Client: What is the target, and where is its binding site?

Consultant: It is arsenate reductase, and the site is a mostly helical surface with adjoining loops. All structures and binding changes discussed here are computational predictions, not experimental observations.

Client: The target sequence is: MSKSALTIWHNPRCSKSRQTLQIIEDSGVEPTVVKYLETPPNAEELKAALAKLGISARDLLRKGEDEYKALNLANADLSEDALIEAMAAHPKLIERPIVIKGDRAVLGRPPENVNELL

The starting nanobody, numbered sequentially along its chain, is: EVQLVESGGGLVQPGGSLTLSCAASGSISSYDTMAWYRQAPGKKRELVAGIFAIGGATYADSVKGRFTISRDNAKNSVYLQMNSLRAEDTAVYYCAVLGAGYDGTIHWGQGTLVTVSS

Modelled complex:
């Protein structure tokens, strides 16, 4: 089994993240696992991930987090870059799991989306 | 341990200006989000402005266009320039550091009183 170019931004406490990782492993692929809450992506990495996902920063935000309220991130005047900086500084804001392969990425919600990259 | 020391509060007439300063020390990262909150008598503490490590900023609607937040990472300091002050801006202003990463802990200063009165 060759090492894959697949990377998963993984939260072990999230069922969707665990299920997505299981699908990857069951296919015979060994992904690079990034525990993004412990080793957060920087703003450049988030920007790249969003481009590969084809969504806005606002679409990636977890709106139920305390930091979302504390920093008034619902404010529509906030720029794309400001939201990316917020997620880099406060990684609990990042929806998960994100699976990246080269120029493509999927959000594992539902986990079966990852099959697009296998 | 994080220490936050605010300065610059005082009495000012309506239409006047003040600059608040806050120096942070201790277990603080240049990647932490810094912010100003305020609390007027009988009201809940509210976000005034926040600033991210790379310089993106968020503002409460009530201060937009009048207040500017900035930071000096070399000095671990955050500033709030307050222009066109109104009686409604009277409050105790608190410096805050929102820790980056998983923790989400907010560290508070002791506060500095701003009074806008003729």
């Amino acid at each position: 089994m060759s090492k894959s170019a697949l990377t998963i931004w993984h939260n072990p406490r999230c069922s969707k993240s665990r299920q997505t990782l299981q699908i990857i492993e069951d296919s015979g692929v060994e992904p690079t696992v990034v525990k993004y809450l412990e080793t957060p992506p920087n703003a450049e990495e988030l920007k790249a991930a969003l481009a590969k996902l084809g969504i806005s920063a606002r679409d990636l935000l977890r709106k139920g987090e305390d930091e979302y309220k504390a920093l008034n991130l619902a404010n529509a005047d906030l720029s794309e870059d400001a939201l990316i900086e917020a997620m880099a500084a406060h990684p609990k804001l990042i929806e998960r799991p994100i699976v990246i392969k080269g120029d493509r990425a999927v959000l594992g919600r539902p986990p079966e989306n990852v099959n697009e990259l296998l | 341990e994080v220490q936050l020391v605010e300065s610059g509060g005082g009495l000012v007439q309506p239409g006047g200006s003040l600059t608040l300063s806050c120096a942070a020390s201790g277990s603080i990262s240049s990647y932490d989000t810094m912010a100003w909150y305020r609390q007027a008598p009988g009201k809940k503490r509210e976000l005034v402005a926040g600033i991210f490590a790379i310089g993106g900023a968020t503002y409460a609607d009530s201060v937009k266009g009048r207040f500017t937040i900035s930071r000096d990472n070399a000095k671990n300091s955050v500033y709030l320039q307050m222009n066109s002050l109104r009686a409604e801006d009277t409050a105790v202003y608190y410096c805050a550091v929102l820790g980056a990463g998983y923790d989400g802990t907010i560290h508070w200063g002791q506060g500095t009183l701003v009074t806008v009165s003729s």

How do they meet?

Consultant: Binder Leu47, Phe52 and Leu98 gather around target Leu71. Binder Thr33 hydrogen-bonds to target His90, the CDR2 loop meets target Glu85, and the CDR3 backbone bonds to target Ala89 and Lys92.

Client: What does the first round, Y31D/F52G, do?

Consultant: It is computed to be unfavorable. Binder Tyr31 in CDR1 only grazes target Ala89, while Phe52 in CDR2 rests against target Leu71, Glu85 and Ala86. Losing that ring plausibly leaves a gap, but the variant cannot be placed reliably, and neither mutation is isolated.

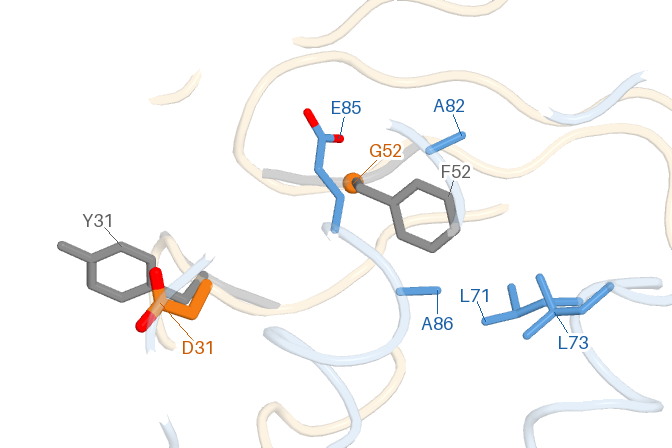
Y31D/F52G laid onto the earlier pose, with old side chains gray, new ones orange, and target residues including Leu71 and Glu85 blue. Each close-up shows one of several predicted models, with close polar atoms joined by dashes; some don't hold up in repeat predictions, and the text doesn't count them.

Client: And G56V?

Consultant: That is a predicted loss. The backbone of binder Gly56 bonds to target Glu85. Valine might disturb this version of CDR2, though no dependable structure shows how.

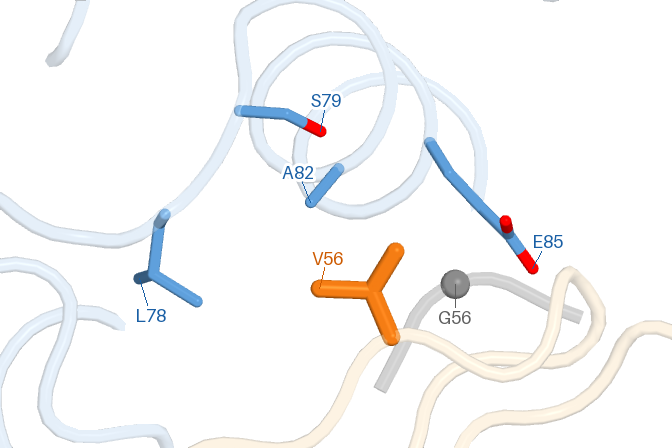
G56V near target Leu78, Ala82 and Glu85.

Client: What about Y31I/F52M?

Consultant: It is computed to be unfavorable, so the start remains the incumbent. Flexible methionine may cover target Leu71 less well than a flat ring, but the pose is uncertain and binder Ile31 could contribute.

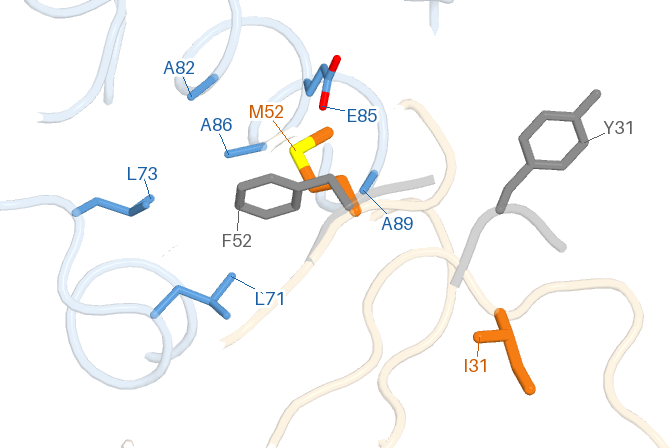
Y31I/F52M laid onto the earlier pose, near target Leu71, Glu85 and Ala89.

Client: How does G104S fare?

Consultant: It gives a predicted gain and becomes the incumbent. Glycine in CDR3 only brushes target Glu67 and Lys92, whereas serine hydrogen-bonds to both, its small hydroxyl apparently suiting this charged pair. The backbone of binder Gly99 also gains a bond to target His90.

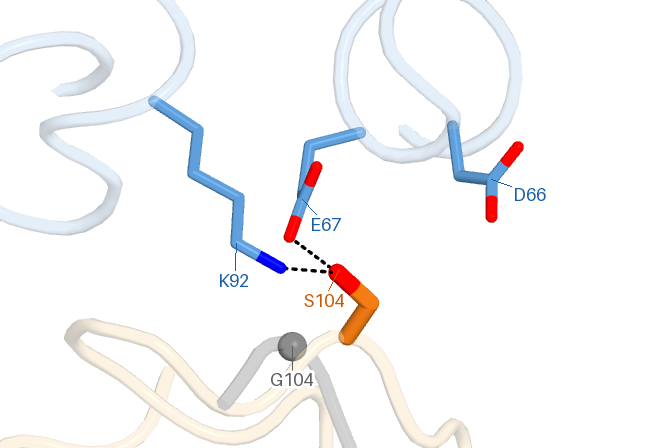
G104S beside target Asp66, Glu67 and Lys92.

Client: What does G55N do?

Consultant: It is computed to be neutral and is not kept. Where glycine skims target Glu85, asparagine bonds to it and to the target's Asp81 backbone. Other contacts form too, but binder Phe52 leaves target Leu71, possibly offsetting them.

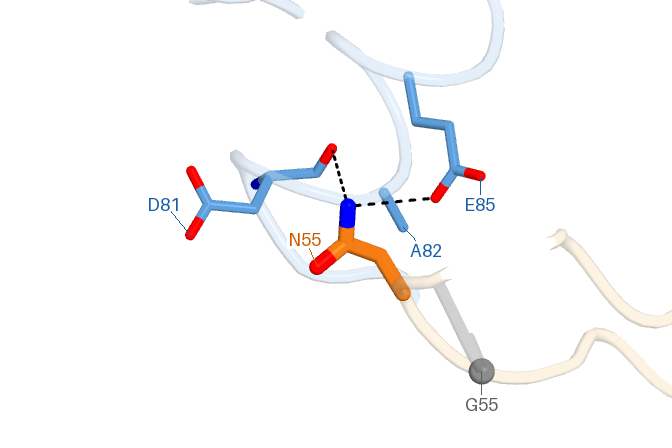
G55N, with the old binder laid onto the new pose, near target Asp81, Ala82 and Glu85.

Client: And T58L?

Consultant: A large predicted gain makes this the incumbent. In the preceding design, binder Thr58 in CDR2 scarcely reaches target Leu71 and Leu78. Leucine settles against Leu71, probably burying more nonpolar surface. Binder Phe52 also reaches target Ala89, although binder Gly101 loses its backbone bond there.

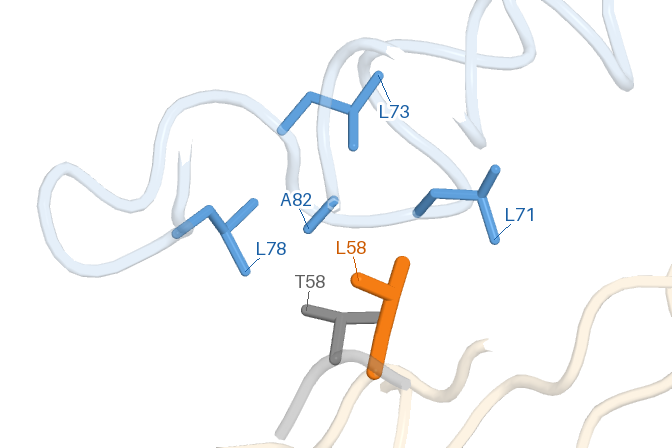
T58L near target Leu71, Leu73 and Leu78.

Client: What happens with L98N/G101Q?

Consultant: The pair is computed to be strongly unfavorable. In CDR3, Leu98 lies against target Leu71, and Gly101 sits lightly by target Ala89. Asparagine may sacrifice hydrophobic contact and glutamine may crowd the loop, but no trustworthy pose settles either idea.

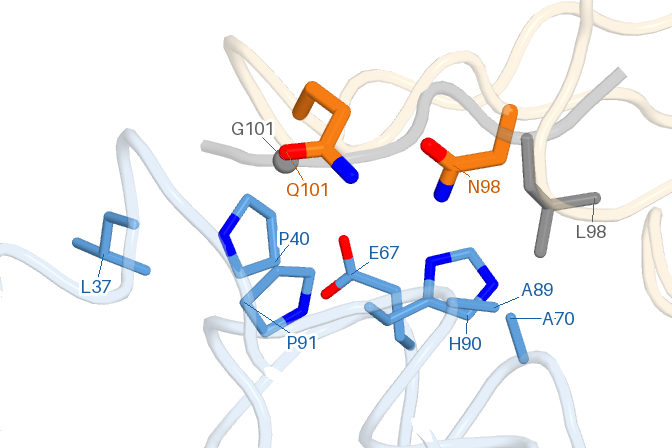
L98N/G101Q near target Glu67, Ala70, Ala89 and His90.

Client: What about T33L?

Consultant: It brings a large predicted loss. Binder Thr33 in CDR1 hydrogen-bonds to target His90, which leucine's side chain cannot do. That is a likely cause, though the variant's placement is unresolved.

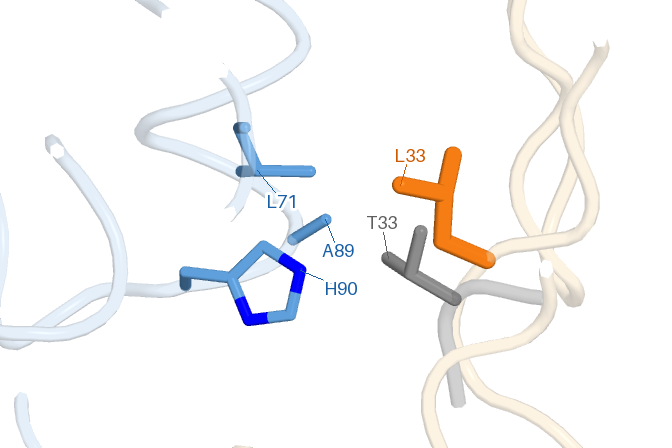
T33L near target Leu71, Ala89 and His90.

Client: And T33Q/F52M?

Consultant: This too is computed to be strongly unfavorable. Glutamine is polar but may be too long to reproduce the bond to target His90, while methionine replaces the ring against target Glu85, Ala86 and Ala89. The pose is unreliable, and the blame cannot be divided.

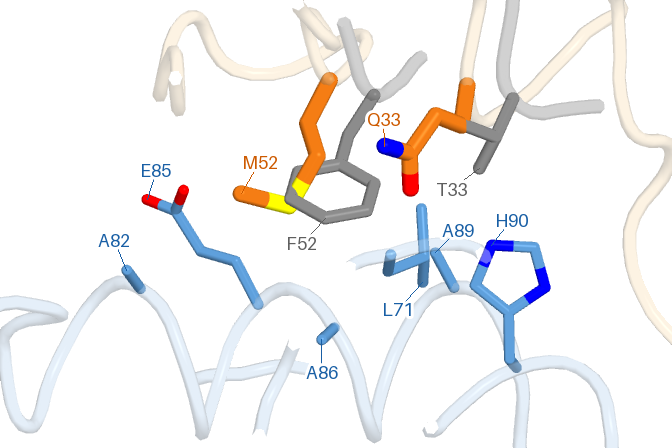
T33Q/F52M near target Glu85, Ala86, Ala89 and His90.

Client: How does the round with F52Y/L58V go?

Consultant: It ends in a predicted loss. Tyrosine keeps phenylalanine's contacts, but the shorter valine no longer reaches target Leu71, making it the likelier culprit. Binder Ile54 also leaves target Glu85, and a new salt bridge from binder Asp103 to target Arg13 does not rescue the variant.

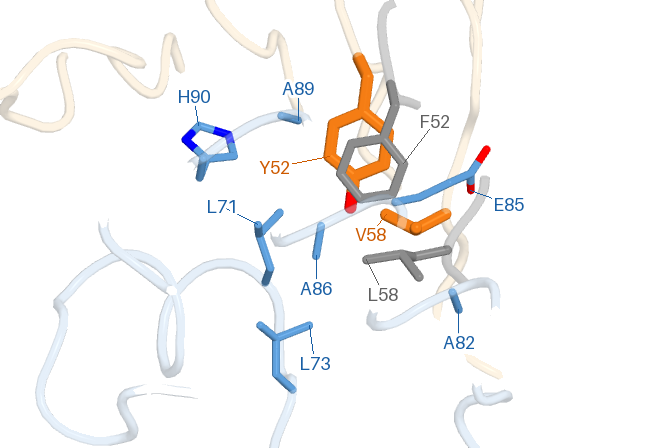
F52Y/L58V near target Leu71, Glu85, Ala86 and Ala89.

Client: What does L98I do?

Consultant: Predicted binding is essentially unchanged, so the incumbent stays. Isoleucine keeps the contact with target Leu71 and adds target His90, while binder Ile54 loses target Glu85. Either hydrophobic isomer seems acceptable.

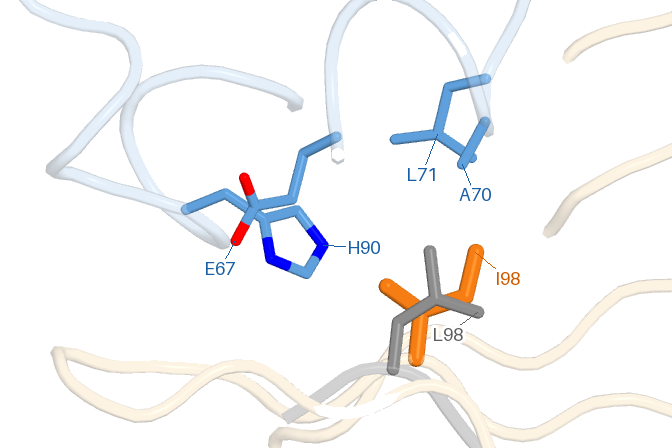
L98I near target Ala70, Leu71 and His90.

Client: And L58W?

Consultant: That is a large predicted loss. Tryptophan retains target Leu71, bonds to its backbone and reaches target Leu78, so the local contacts do not explain it. Binder Ser104 loses its bond to target Glu67, suggesting the bulky ring shifts the wider interface.

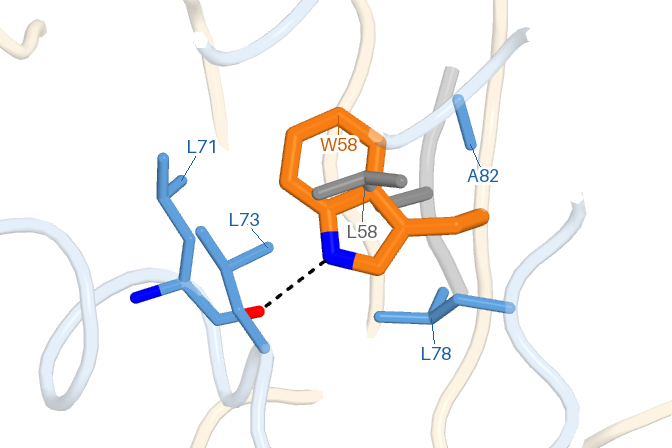
L58W near target Leu71, Leu73 and Leu78.

Client: What about I54S/G56V?

Consultant: It is computed to be favorable, and both mutations carry forward. Binder Ser54 hydrogen-bonds to target Glu85, where isoleucine merely leans, and Val56 turns a faint contact into packing against target Ala82 and Glu85. Binder Gly101 regains its bond to target Ala89, while binder Phe52 and Leu58 lose target Ala89 and Leu71, respectively. Since G56V alone is a predicted loss in the starting design, valine may depend on the smaller Ser54 or on the other adopted mutations.

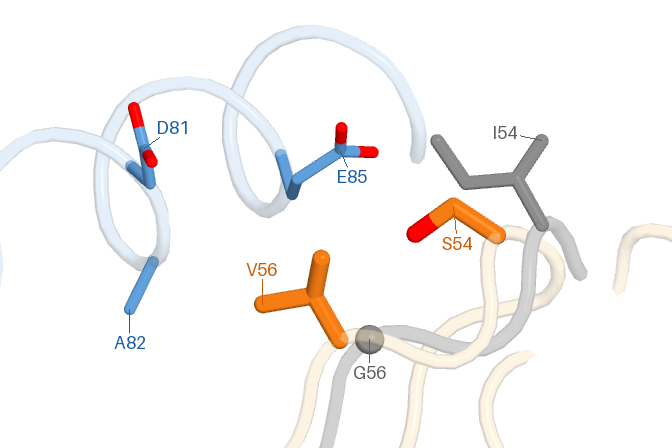
I54S/G56V near target Asp81, Ala82 and Glu85.

Client: How does T33F fare?

Consultant: It is computed to be strongly unfavorable. The ring trades the bond to target His90 for contact with target Leu71. Binder Gly99 and Ser104 also lose bonds to target His90 and Lys92, respectively, and new contacts elsewhere apparently cannot compensate.

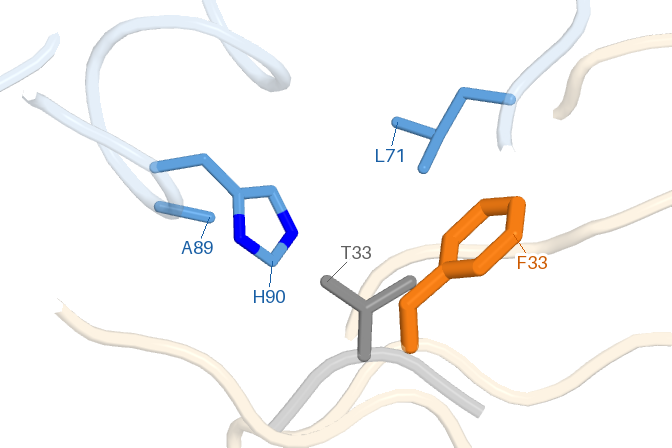
T33F near target Leu71, Ala89 and His90.

Client: And F52H/S104Y?

Consultant: The result is a large predicted loss. Histidine is more polar than the phenylalanine against target Leu71, and tyrosine may be too big for serine's place by target Glu67 and Lys92. Without a credible pose, either remains suspect.

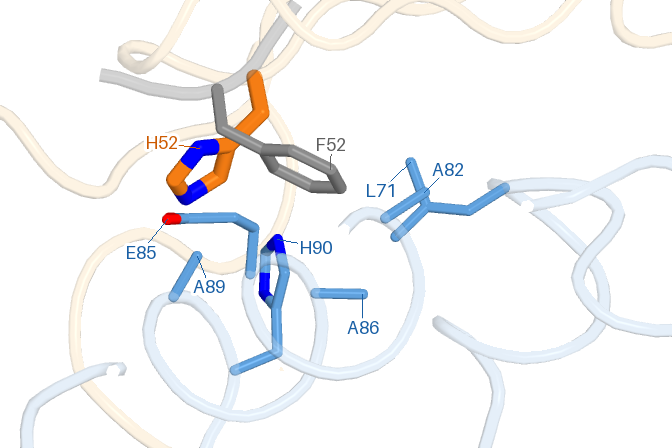
F52H near target Leu71, Glu85 and Ala86.

Client: What does G99A do?

Consultant: It yields a predicted gain and joins the incumbent. This CDR3 residue keeps its backbone bond to target His90, and binder Phe52 gains contact with target Ala82. Alanine adds no contact itself, so it may help by restricting the loop's flexibility.

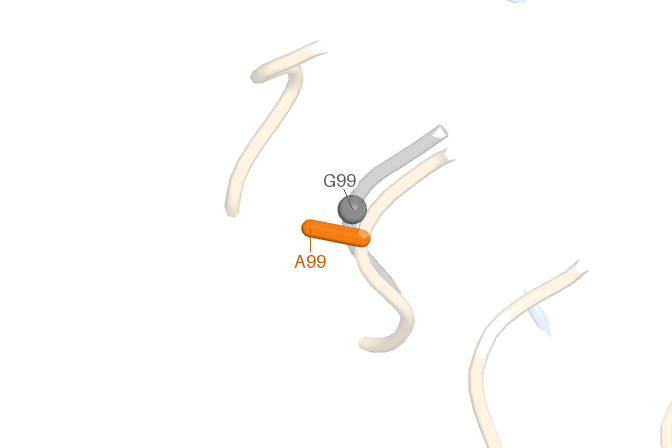
G99A, with no target residue close enough to draw.

Client: What about Y31L/A53G?

Consultant: The pair is computed to be neutral and is left out. Neither original residue holds a steady target contact, and afterward binder Leu31 only grazes target Ala89, which fits the lack of effect.

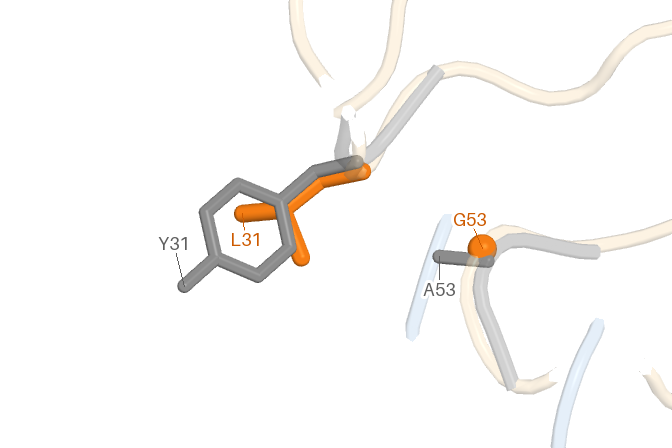
Y31L/A53G, with no target residue close enough to draw.

Client: And A100L?

Consultant: It is computed to be unfavorable. Alanine in CDR3 lightly touches target Ala89 and His90. Leucine sits more fully against Ala89, but binder Phe52 loses target Ala82, so the extra bulk may nudge the binder out of position.

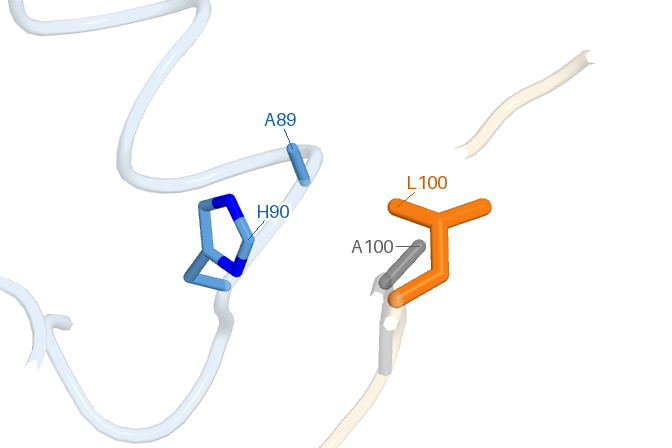
A100L beside target Ala89 and His90.

Client: Which design is best overall?

Consultant: The one carrying I54S/G56V/T58L/G99A/G104S, a large predicted gain over the start with a confidently modelled interface.

Its sequence is: EVQLVESGGGLVQPGGSLTLSCAASGSISSYDTMAWYRQAPGKKRELVAGIFASGVALYADSVKGRFTISRDNAKNSVYLQMNSLRAEDTAVYYCAVLAAGYDSTIHWGQGTLVTVSS

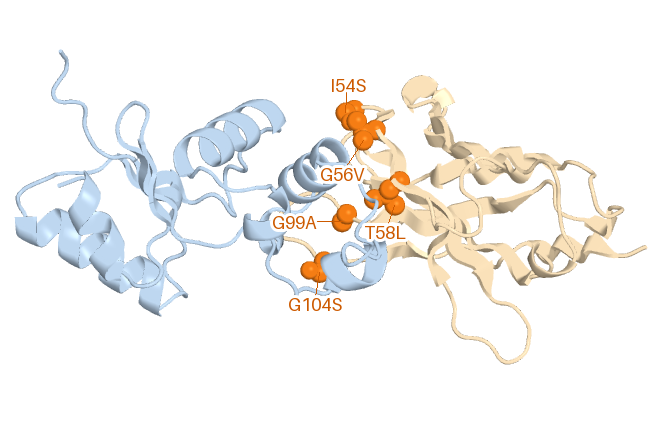
The final complex, with the target pale blue, the binder pale orange and side chains differing from the start as orange spheres.

Client: So what does this target want from a binder?

Consultant: The predictions favor hydrophobic cover for target Leu71, supplied by binder Leu47, Phe52 and leucine or isoleucine at 98. Around it they favor small hydrogen-bonding side chains: binder Thr33 for target His90, Ser104 for target Glu67 and Lys92, and Ser54, together with Val56, for target Glu85. Leucine is preferred at binder position 58, although its direct contact does not persist, and alanine at 99, in a CDR3 whose backbone bonds to target Ala89, His90 and Lys92.

They argue against replacing binder Thr33, or using bulky Trp58 or Leu100. Every variant lacking binder Phe52 is also a predicted loss, though always alongside another mutation. Above all, they discourage adding local contacts at the cost of established ones elsewhere.